# Side-chain replacements in a minibinder against an SCP-2 sterol transfer family protein

Target, an Acidimicrobiales SCP-2 sterol transfer family protein or one domain of it: MLASSAAWGRAEPIERPDMAHEFFSDDWIAAVESMRDEAPEPNDVVKDVVINLVVTDTPFGERHAHLAGGLLEQGLDDGAPTTMTMPYDAARLLFIDQDQQATTQAFLTGRIKVTGDMMVLMKLQTAPPPTAEQAAFQERIKALTI

Starting minibinder, 74 residues: NENESNFFVFSIKILKMLIKLQKVIERIRKRASSDGGDDDKVEALIKILKKLAKEDPEEFEEFLDELEEELEED

Modelled complex:
């Protein structure tokens, strides 16, 4: 019996084809949504934050989503006060790679834009850092993403 | 839904940083416009932020916090 990368939360994109999906493909979105019941307990601060997400220049066309209650949902939420707009590669840096330096550079060069009511996002300033369970869940998301 | 969870640890730390950056940069631009158009100083500061963010993330975060505090005390 081979220990699989899935058992250790690591994934080789090619070696796990039936669990890995291209970032923001329809299959990726469905896979992420199917994991909602496995996610760790919500952060009270993040729970109240809703952010629209517009990802441009994807292989699948422009993608629309929103973050609500710590969940990624398909489509824009008309009631969301804030929108983040960024190209596909910058979205990967932020959400998959979690590369603060590269993401900060993308923002400072104008590739990541935040529009709307920033005061609502001030709530995020009080959010605690991710728990170990939340970090592990993020690693599972990364593992299913190519 | 009571079983809601924080699925996306969409790098909450990074999001907090980006929001702070946007706030600081907008306030710096506002002050530069009020002080006679010191756009060159704004661009120089942005270059410093880019370099510091790349080379010394802890110092970058401290510097950004100091800028935020100074700008809020107007």
């Amino acid at each position: 019996m081979l220990a699989s990368s899935a058992a250790w939360g690591r994934a080789e994109p090619i070696e796990r084809p039936d669990m890995a999906h291209e970032f923001f493909s329809d299959d990726w979105i469905a896979a992420v949504e199917s994991m909602r019941d496995e996610a760790p307990e919500p952060n009270d601060v993040v729970k109240d934050v809703v952010i629209n997400l517009v990802v441009t220049d994807t292989p699948f066309g422009e993608r629309h989503a929103h973050l609500a209650g710590g969940l990624l949902e398909q489509g824009l939420d008309d009631g969301a006060p804030t929108t983040m707009t960024m190209p596909y590669d910058a979205a990967r840096l932020l959400f998959i790679d979690q590369d603060q330096q590269a993401t900060t550079q993308a923002f400072l060069t104008g590739r990541i834009k935040v529009t709307g009511d920033m005061m609502v996002l001030m709530k995020l300033q009080t959010a605690p850092p991710p728990t170990a369970e939340q970090a592990a869940f993020q690693e599972r998301i990364k593992a299913l993403t190519i | 839904n009571e079983n809601e969870s924080n699925f996306f640890v969409f790098s909450i730390k990074i999001l907090k940083m980006l929001i702070k950056l946007q706030k600081v940069i907008e306030r710096i631009r506002k002050r530069a416009s009020s002080d006679g158009g010191d756009d060159d100083k704004v661009e120089a500061l942005i270059k410093i932020l880019k370099k510091l963010a790349k080379e010394d993330p802890e110092e970058f975060e401290e510097f950004l916090d100091e800028l935020e505090e100074e700008l809020e005390e107007d």

The binder's first helix lay along a largely nonpolar site that included target M84, L94, F107, M118, L121 and L124. Its second and third helices met the neighboring target stretch from Q100 to L108.

All structures and binding effects described here were computed, and none was measured in a laboratory.

## F7L, I19P and I25V

The variant with F to L at position 7, I to P at position 19 and I to V at position 25 looked like a far worse predicted binder than the starting design. It had no reliable pose. Binder I19 had rested against target L121 and L124, whereas F7 and I25 only grazed the target. Proline probably disrupted the first helix, although its effect was not isolated.

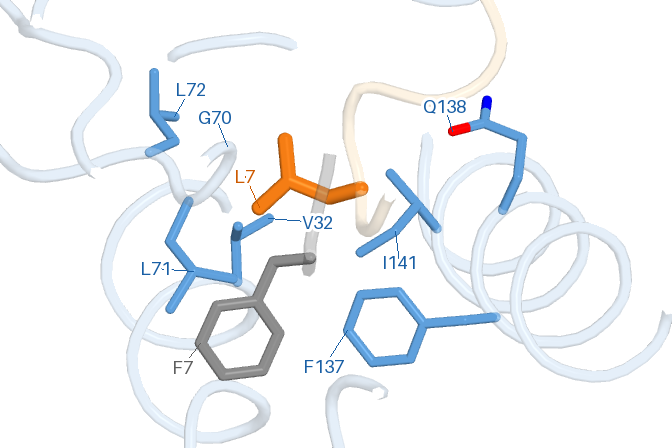
F7L near target G70, L71 and L72, with the old side chain gray, the new one orange and target residues blue. These views use one predicted model apiece and draw its polar contacts as dashes; the text follows the consensus of the predictions, so the two can differ.

## F8R and S11R

With F to R at position 8 and S to R at position 11, predicted affinity went down. Binder F8 had lain against target G70 and L71, and S11 had hydrogen-bonded to the target L94 backbone. The variant could not be placed confidently, perhaps because long, charged side chains fitted these spots poorly.

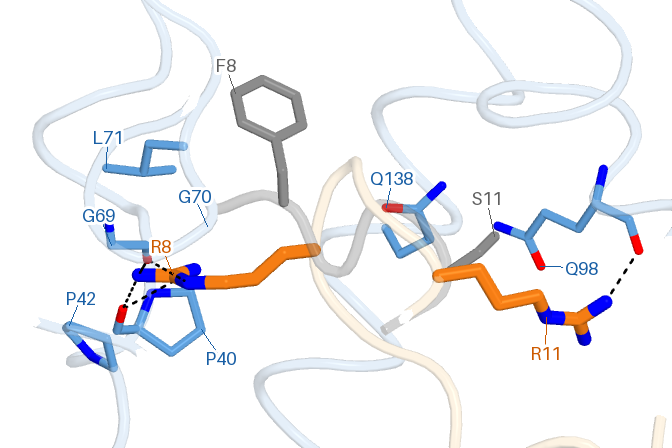
F8R and S11R near target G70, L71 and Q98.

## L15I and K50R

Under L to I at position 15 and K to R at position 50, the modelled interface became stronger, and this variant became the current lead. In the first helix, I15 kept target L94 but lost M84. In the second, R50 retained a backbone hydrogen bond to target Q105 and contact with L108, and also reached T109. That reach may have helped, but contacts elsewhere changed too.

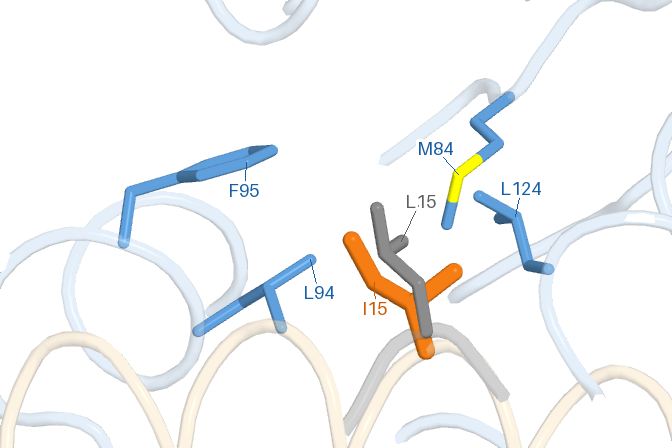
L15I beside target M84, L94, F95 and L124.

## F7Y and K54R

For F to Y at position 7 and K to R at position 54, the prediction was essentially unaltered binding. The pose shifted, and binder position 7 exchanged target Q98 and E139 for P42. R54 preserved the backbone hydrogen bond to target Q101, which needs no particular side chain. The current lead was kept.

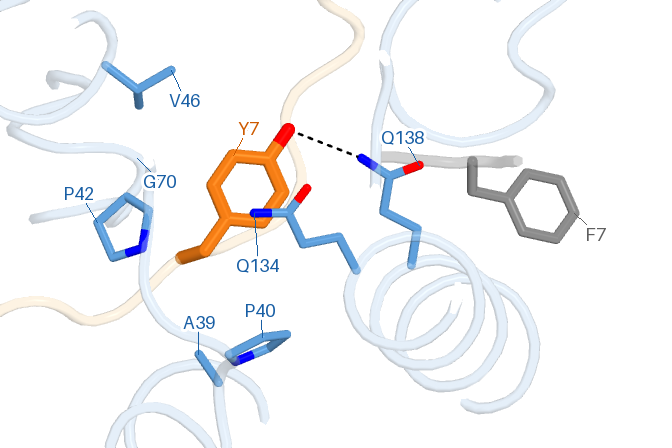
F7Y near target P40 and P42, with the old binder laid onto the new pose.

## L18H

Changing L to H at position 18 was expected to compromise binding severely. Binder L18 had sat against target F107, and no dependable pose was found with histidine. A polar ring was probably a poor match for this hydrophobic surface.

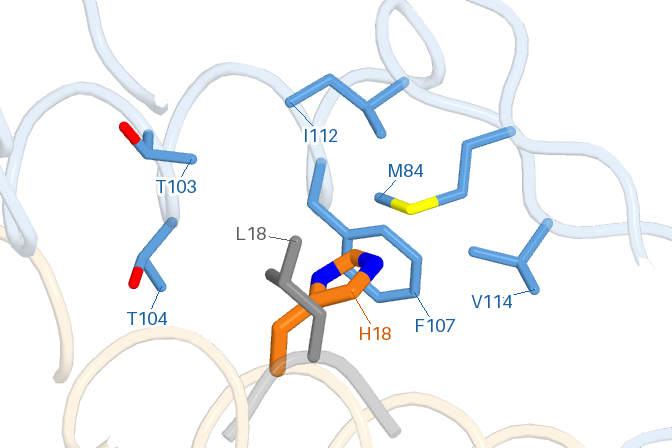
L18H near target T103, F107 and I112, with the variant laid onto the earlier pose.

## K23R and E61Q

The variant with K to R at position 23 and E to Q at position 61 looked neither better nor worse than the current lead in predicted binding, and was not retained. Both basic side chains touched target M122. In the third helix, Q61 lost the hydrogen bond to target Q100, suggesting that this bond was dispensable.

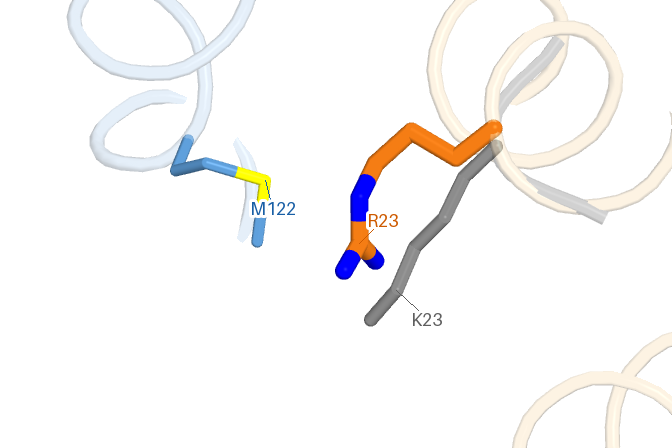
K23R beside target M122.

## I14D and L21D

With I to D at position 14 and L to D at position 21, predicted affinity fell sharply. Binder I14 had nestled among target L94, Q98, Q100 and T103, and L21 against F107 and L108. No reliable pose remained, plausibly because burying carboxylates is costly and aspartate favors helices poorly.

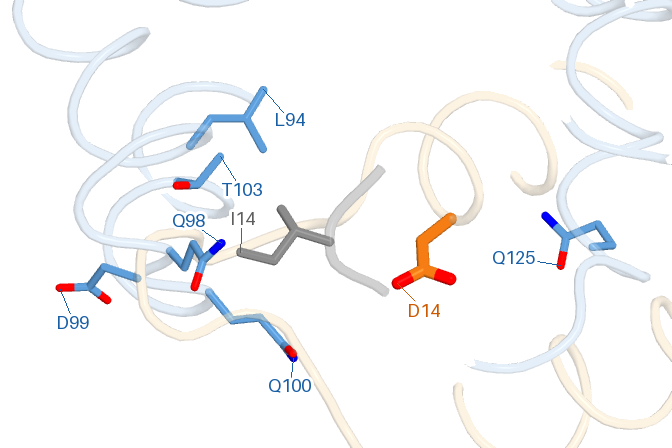
I14D near target L94, Q98, Q100 and T103, with the variant laid onto the earlier pose.

## F10G

Under F to G at position 10, the modelled interface became stronger, and the replacement was carried forward. Binder F10 had originally touched target L67, L72 and F95, but in the current lead it leaned only on Q98, which glycine merely brushed. The contacts did not explain the gain, though removing the ring may have eased crowding.

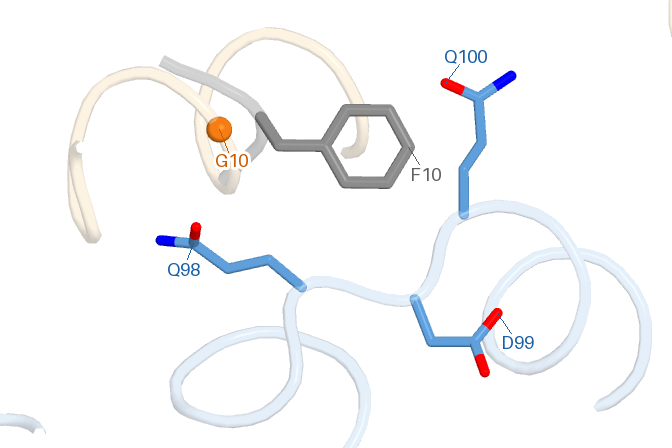
F10G near target Q98, D99 and Q100.

## V9L, G10T and E61L

For V to L at position 9, G to T at position 10 and E to L at position 61, the prediction was impaired binding. Contact with target P130 passed from binder position 9 to T10, and L61 could not hydrogen-bond to target Q100. Since that bond had seemed dispensable, the first-helix replacements were plausible but unproven causes.

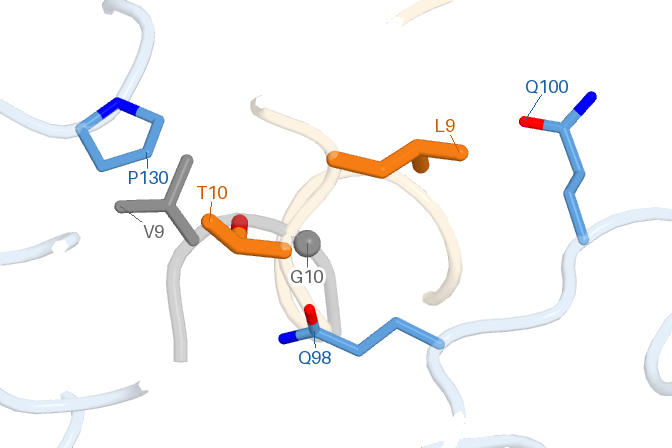
V9L and G10T near target Q98, Q100 and P130, with the old binder laid onto the new pose.

## F60R

Changing F to R at position 60 was expected to compromise binding badly. The third-helix F60 had rested on target T104, whereas arginine only skimmed T104 and Q100, and binder E61 lost its hydrogen bond. The aromatic ring may have supported both the interface and the binder's fold.

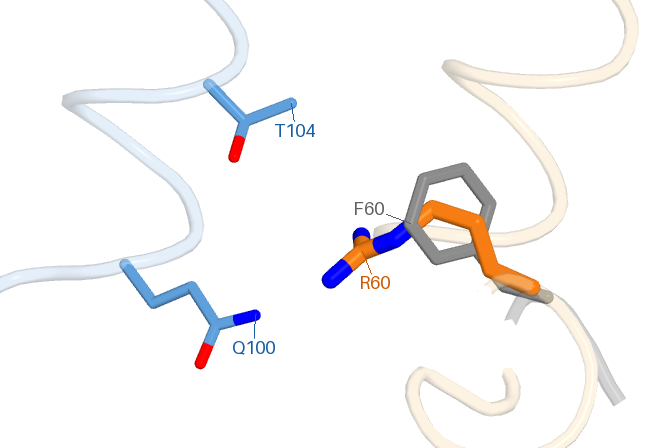
F60R near target Q100 and T104, with the old binder laid onto the new pose.

## K13E and K23Y

The variant with K to E at position 13 and K to Y at position 23 looked like a better predicted binder and became the current lead. Binder position 13 stayed peripheral. K23 by then had no stable contact, but Y23 spread across target M118, M119 and M122. Aromatic rings pair well with methionines, making tyrosine the likelier contributor.

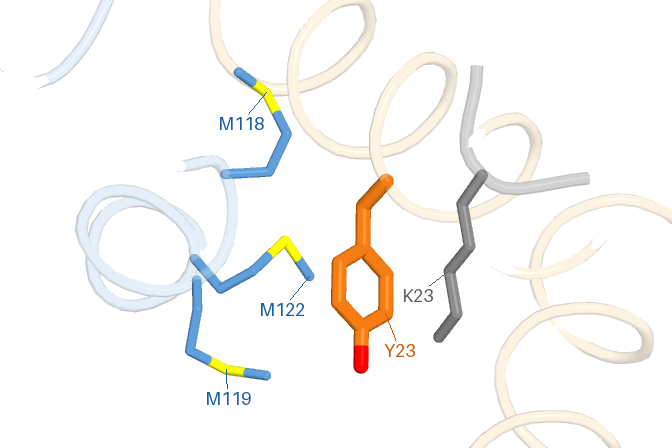
K23Y beside target M118, M119 and M122.

## E13I and Y23L

With E to I at position 13 and Y to L at position 23, predicted affinity dropped. Binder I13 gained contact with target P130, but L23 reached only M118 of the three methionines, and binder I25 and L49 lost contacts. This supported, without proving, the value of a broad ring at position 23.

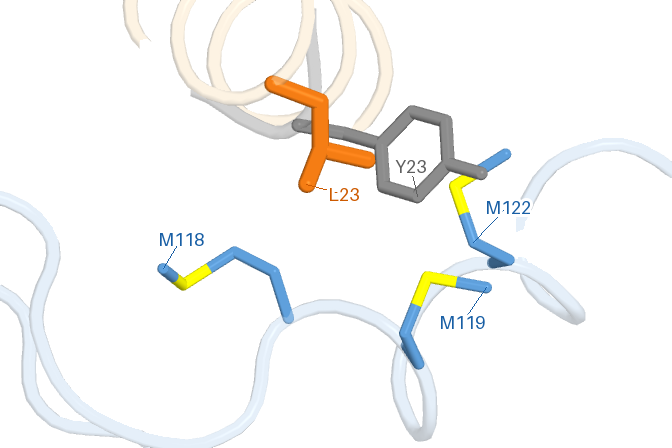
Y23L beside target M118, M119 and M122.

## E4K and A53L

Under E to K at position 4 and A to L at position 53, the modelled interface strengthened, and both replacements were kept. Binder position 4, in a loop, made no lasting contact either way. L53 settled against target Q101, T104 and Q105, which alanine had scarcely reached, and took over from K54 in backbone hydrogen bonding to Q101. Leucine probably filled spare room.

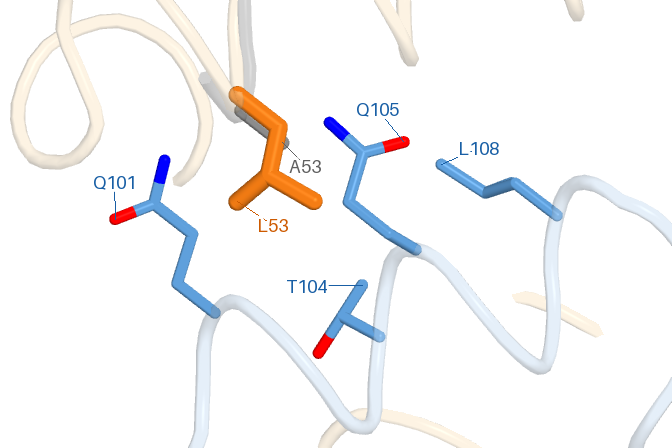
A53L among target Q101, T104, Q105 and L108.

## I28L and K54D

For I to L at position 28 and K to D at position 54, predicted binding was about unaltered, so the current lead stood. Binder position 28 remained off the interface. D54 gained a hydrogen bond to target Q105, while binder L49 lost target L108, changes that may have offset each other.

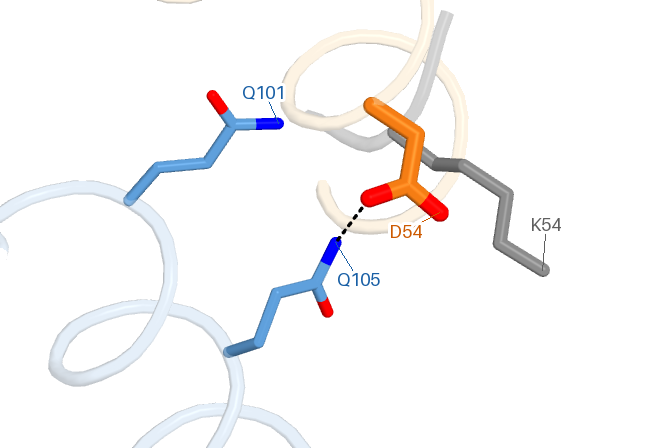
K54D near target Q101 and Q105.

## I12Q, R50L and F63Y

Changing I to Q at position 12, R to L at position 50 and F to Y at position 63 was expected to improve binding, and this variant became the current lead. Binder I12 had only grazed target G70, whereas Q12 hydrogen-bonded to the target P128 backbone and touched P130. L50 exchanged a backbone bond to target Q105 for side-chain packing there, keeping L108 and T109. Position 63 stayed off the interface. Either contacting replacement could have helped.

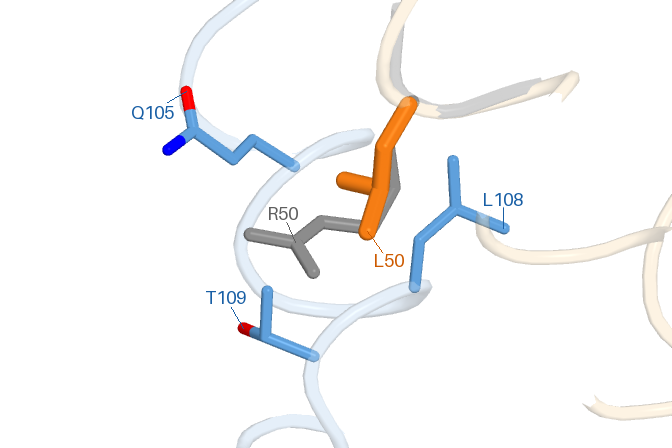
R50L beside target Q105, L108 and T109.

## M17L and I19V

The variant with M to L at position 17 and I to V at position 19 looked comparable to the current lead in predicted binding and was set aside. Binder L17 met target Q100 more closely, and V19 kept L121 while adding M122. These conservative exchanges apparently left the fit much the same.

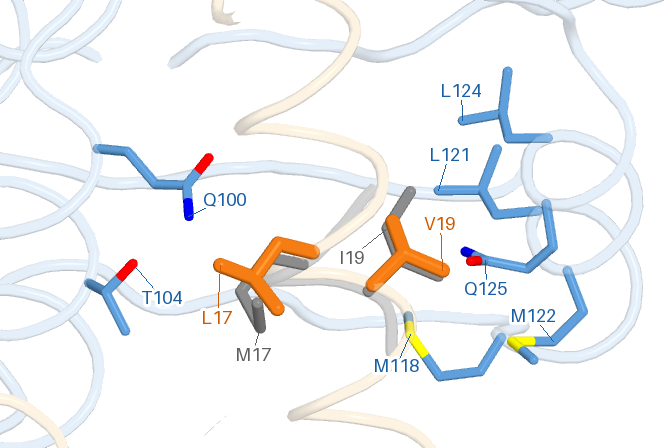
M17L and I19V near target Q100, L121 and M122.

## Q22K and F60N

With Q to K at position 22 and F to N at position 60, predicted affinity fell steeply. Binder K22 kept target F107, V114 and M118 and added a hydrogen bond to the V114 backbone. N60, however, lost T104 and L108, and the pose shifted. Given the arginine result at position 60, removal of the ring was the likelier cause.

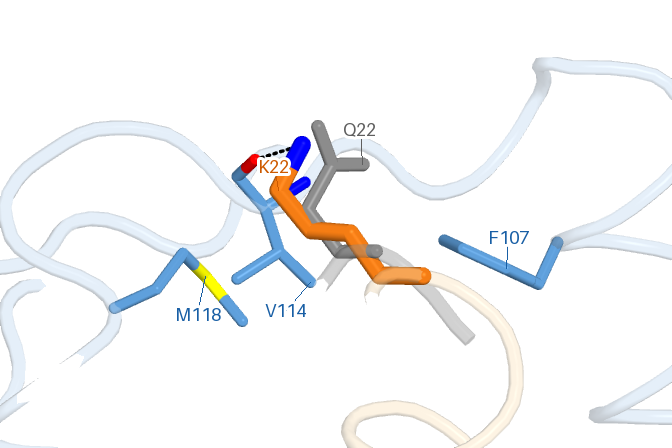
Q22K beside target F107, V114 and M118.

## K20L and Q22A

Under K to L at position 20 and Q to A at position 22, the modelled interface became neither stronger nor weaker, and the current lead remained. Binder L20 loosened contact with target Q125, while E26 gained M118. A22 still met target F107, V114 and M118, suggesting that the glutamine amide was unnecessary.

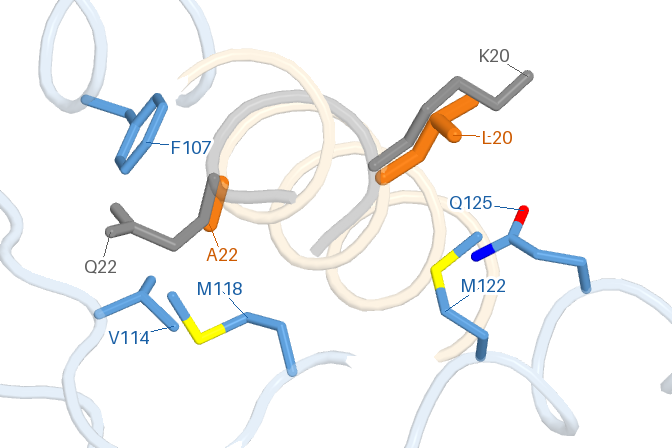
K20L and Q22A near target F107, V114, M118 and Q125.

## I19V

For I to V at position 19 alone, predicted binding was essentially unaltered, and isoleucine was retained. Binder V19 again touched target L121 and M122, so this position appeared to accept either branched hydrophobic side chain.

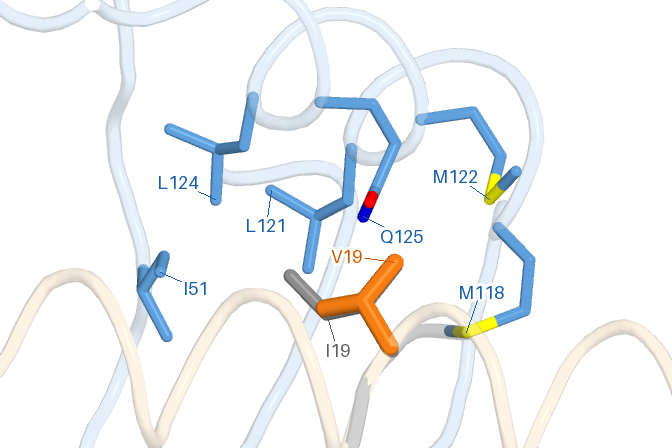
I19V near target L121, M122 and L124.

## Final design and target preferences

The best design overall was the variant that introduced Q12, L50 and Y63, and it also carried K4, G10, E13, I15, Y23 and L53. It had a confidently modelled interface and was predicted to bind far better than the starting design.

Final sequence: NENKSNFFVGSQEIIKMLIKLQYVIERIRKRASSDGGDDDKVEALIKILLKLLKEDPEEFEEYLDELEEELEED

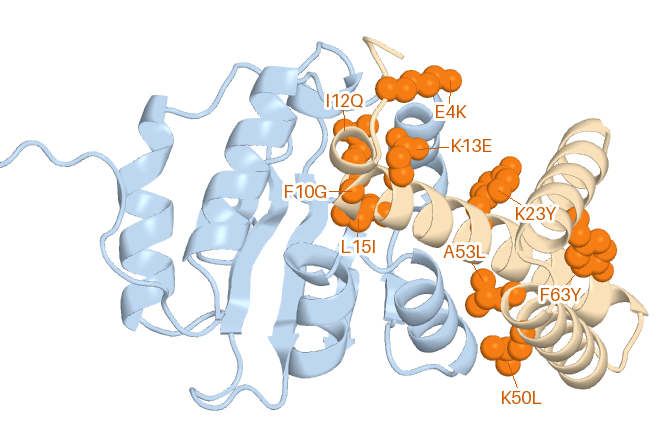
The final complex, with the target pale blue, the binder pale orange and side chains that differ from the start as orange spheres.

The predictions favored a hydrophobic first-helix face, with binder I14 and I15 at target L94, L18 and L21 at F107, and isoleucine or valine at position 19 against L121. Tyrosine at position 23 suited the target's methionines, and glycine was preferred to phenylalanine at position 10. Binder S11, Q12 and K16 supplied hydrogen bonds to the target backbone. Along target Q101 to T109, the favored designs had leucines at binder positions 50 and 53 and phenylalanine at 60.

The predictions argued most directly against histidine at binder position 18 and arginine at 60. Combined replacements also cautioned against proline at 19, aspartates at 14 and 21, arginines at 8 and 11, and asparagine at 60.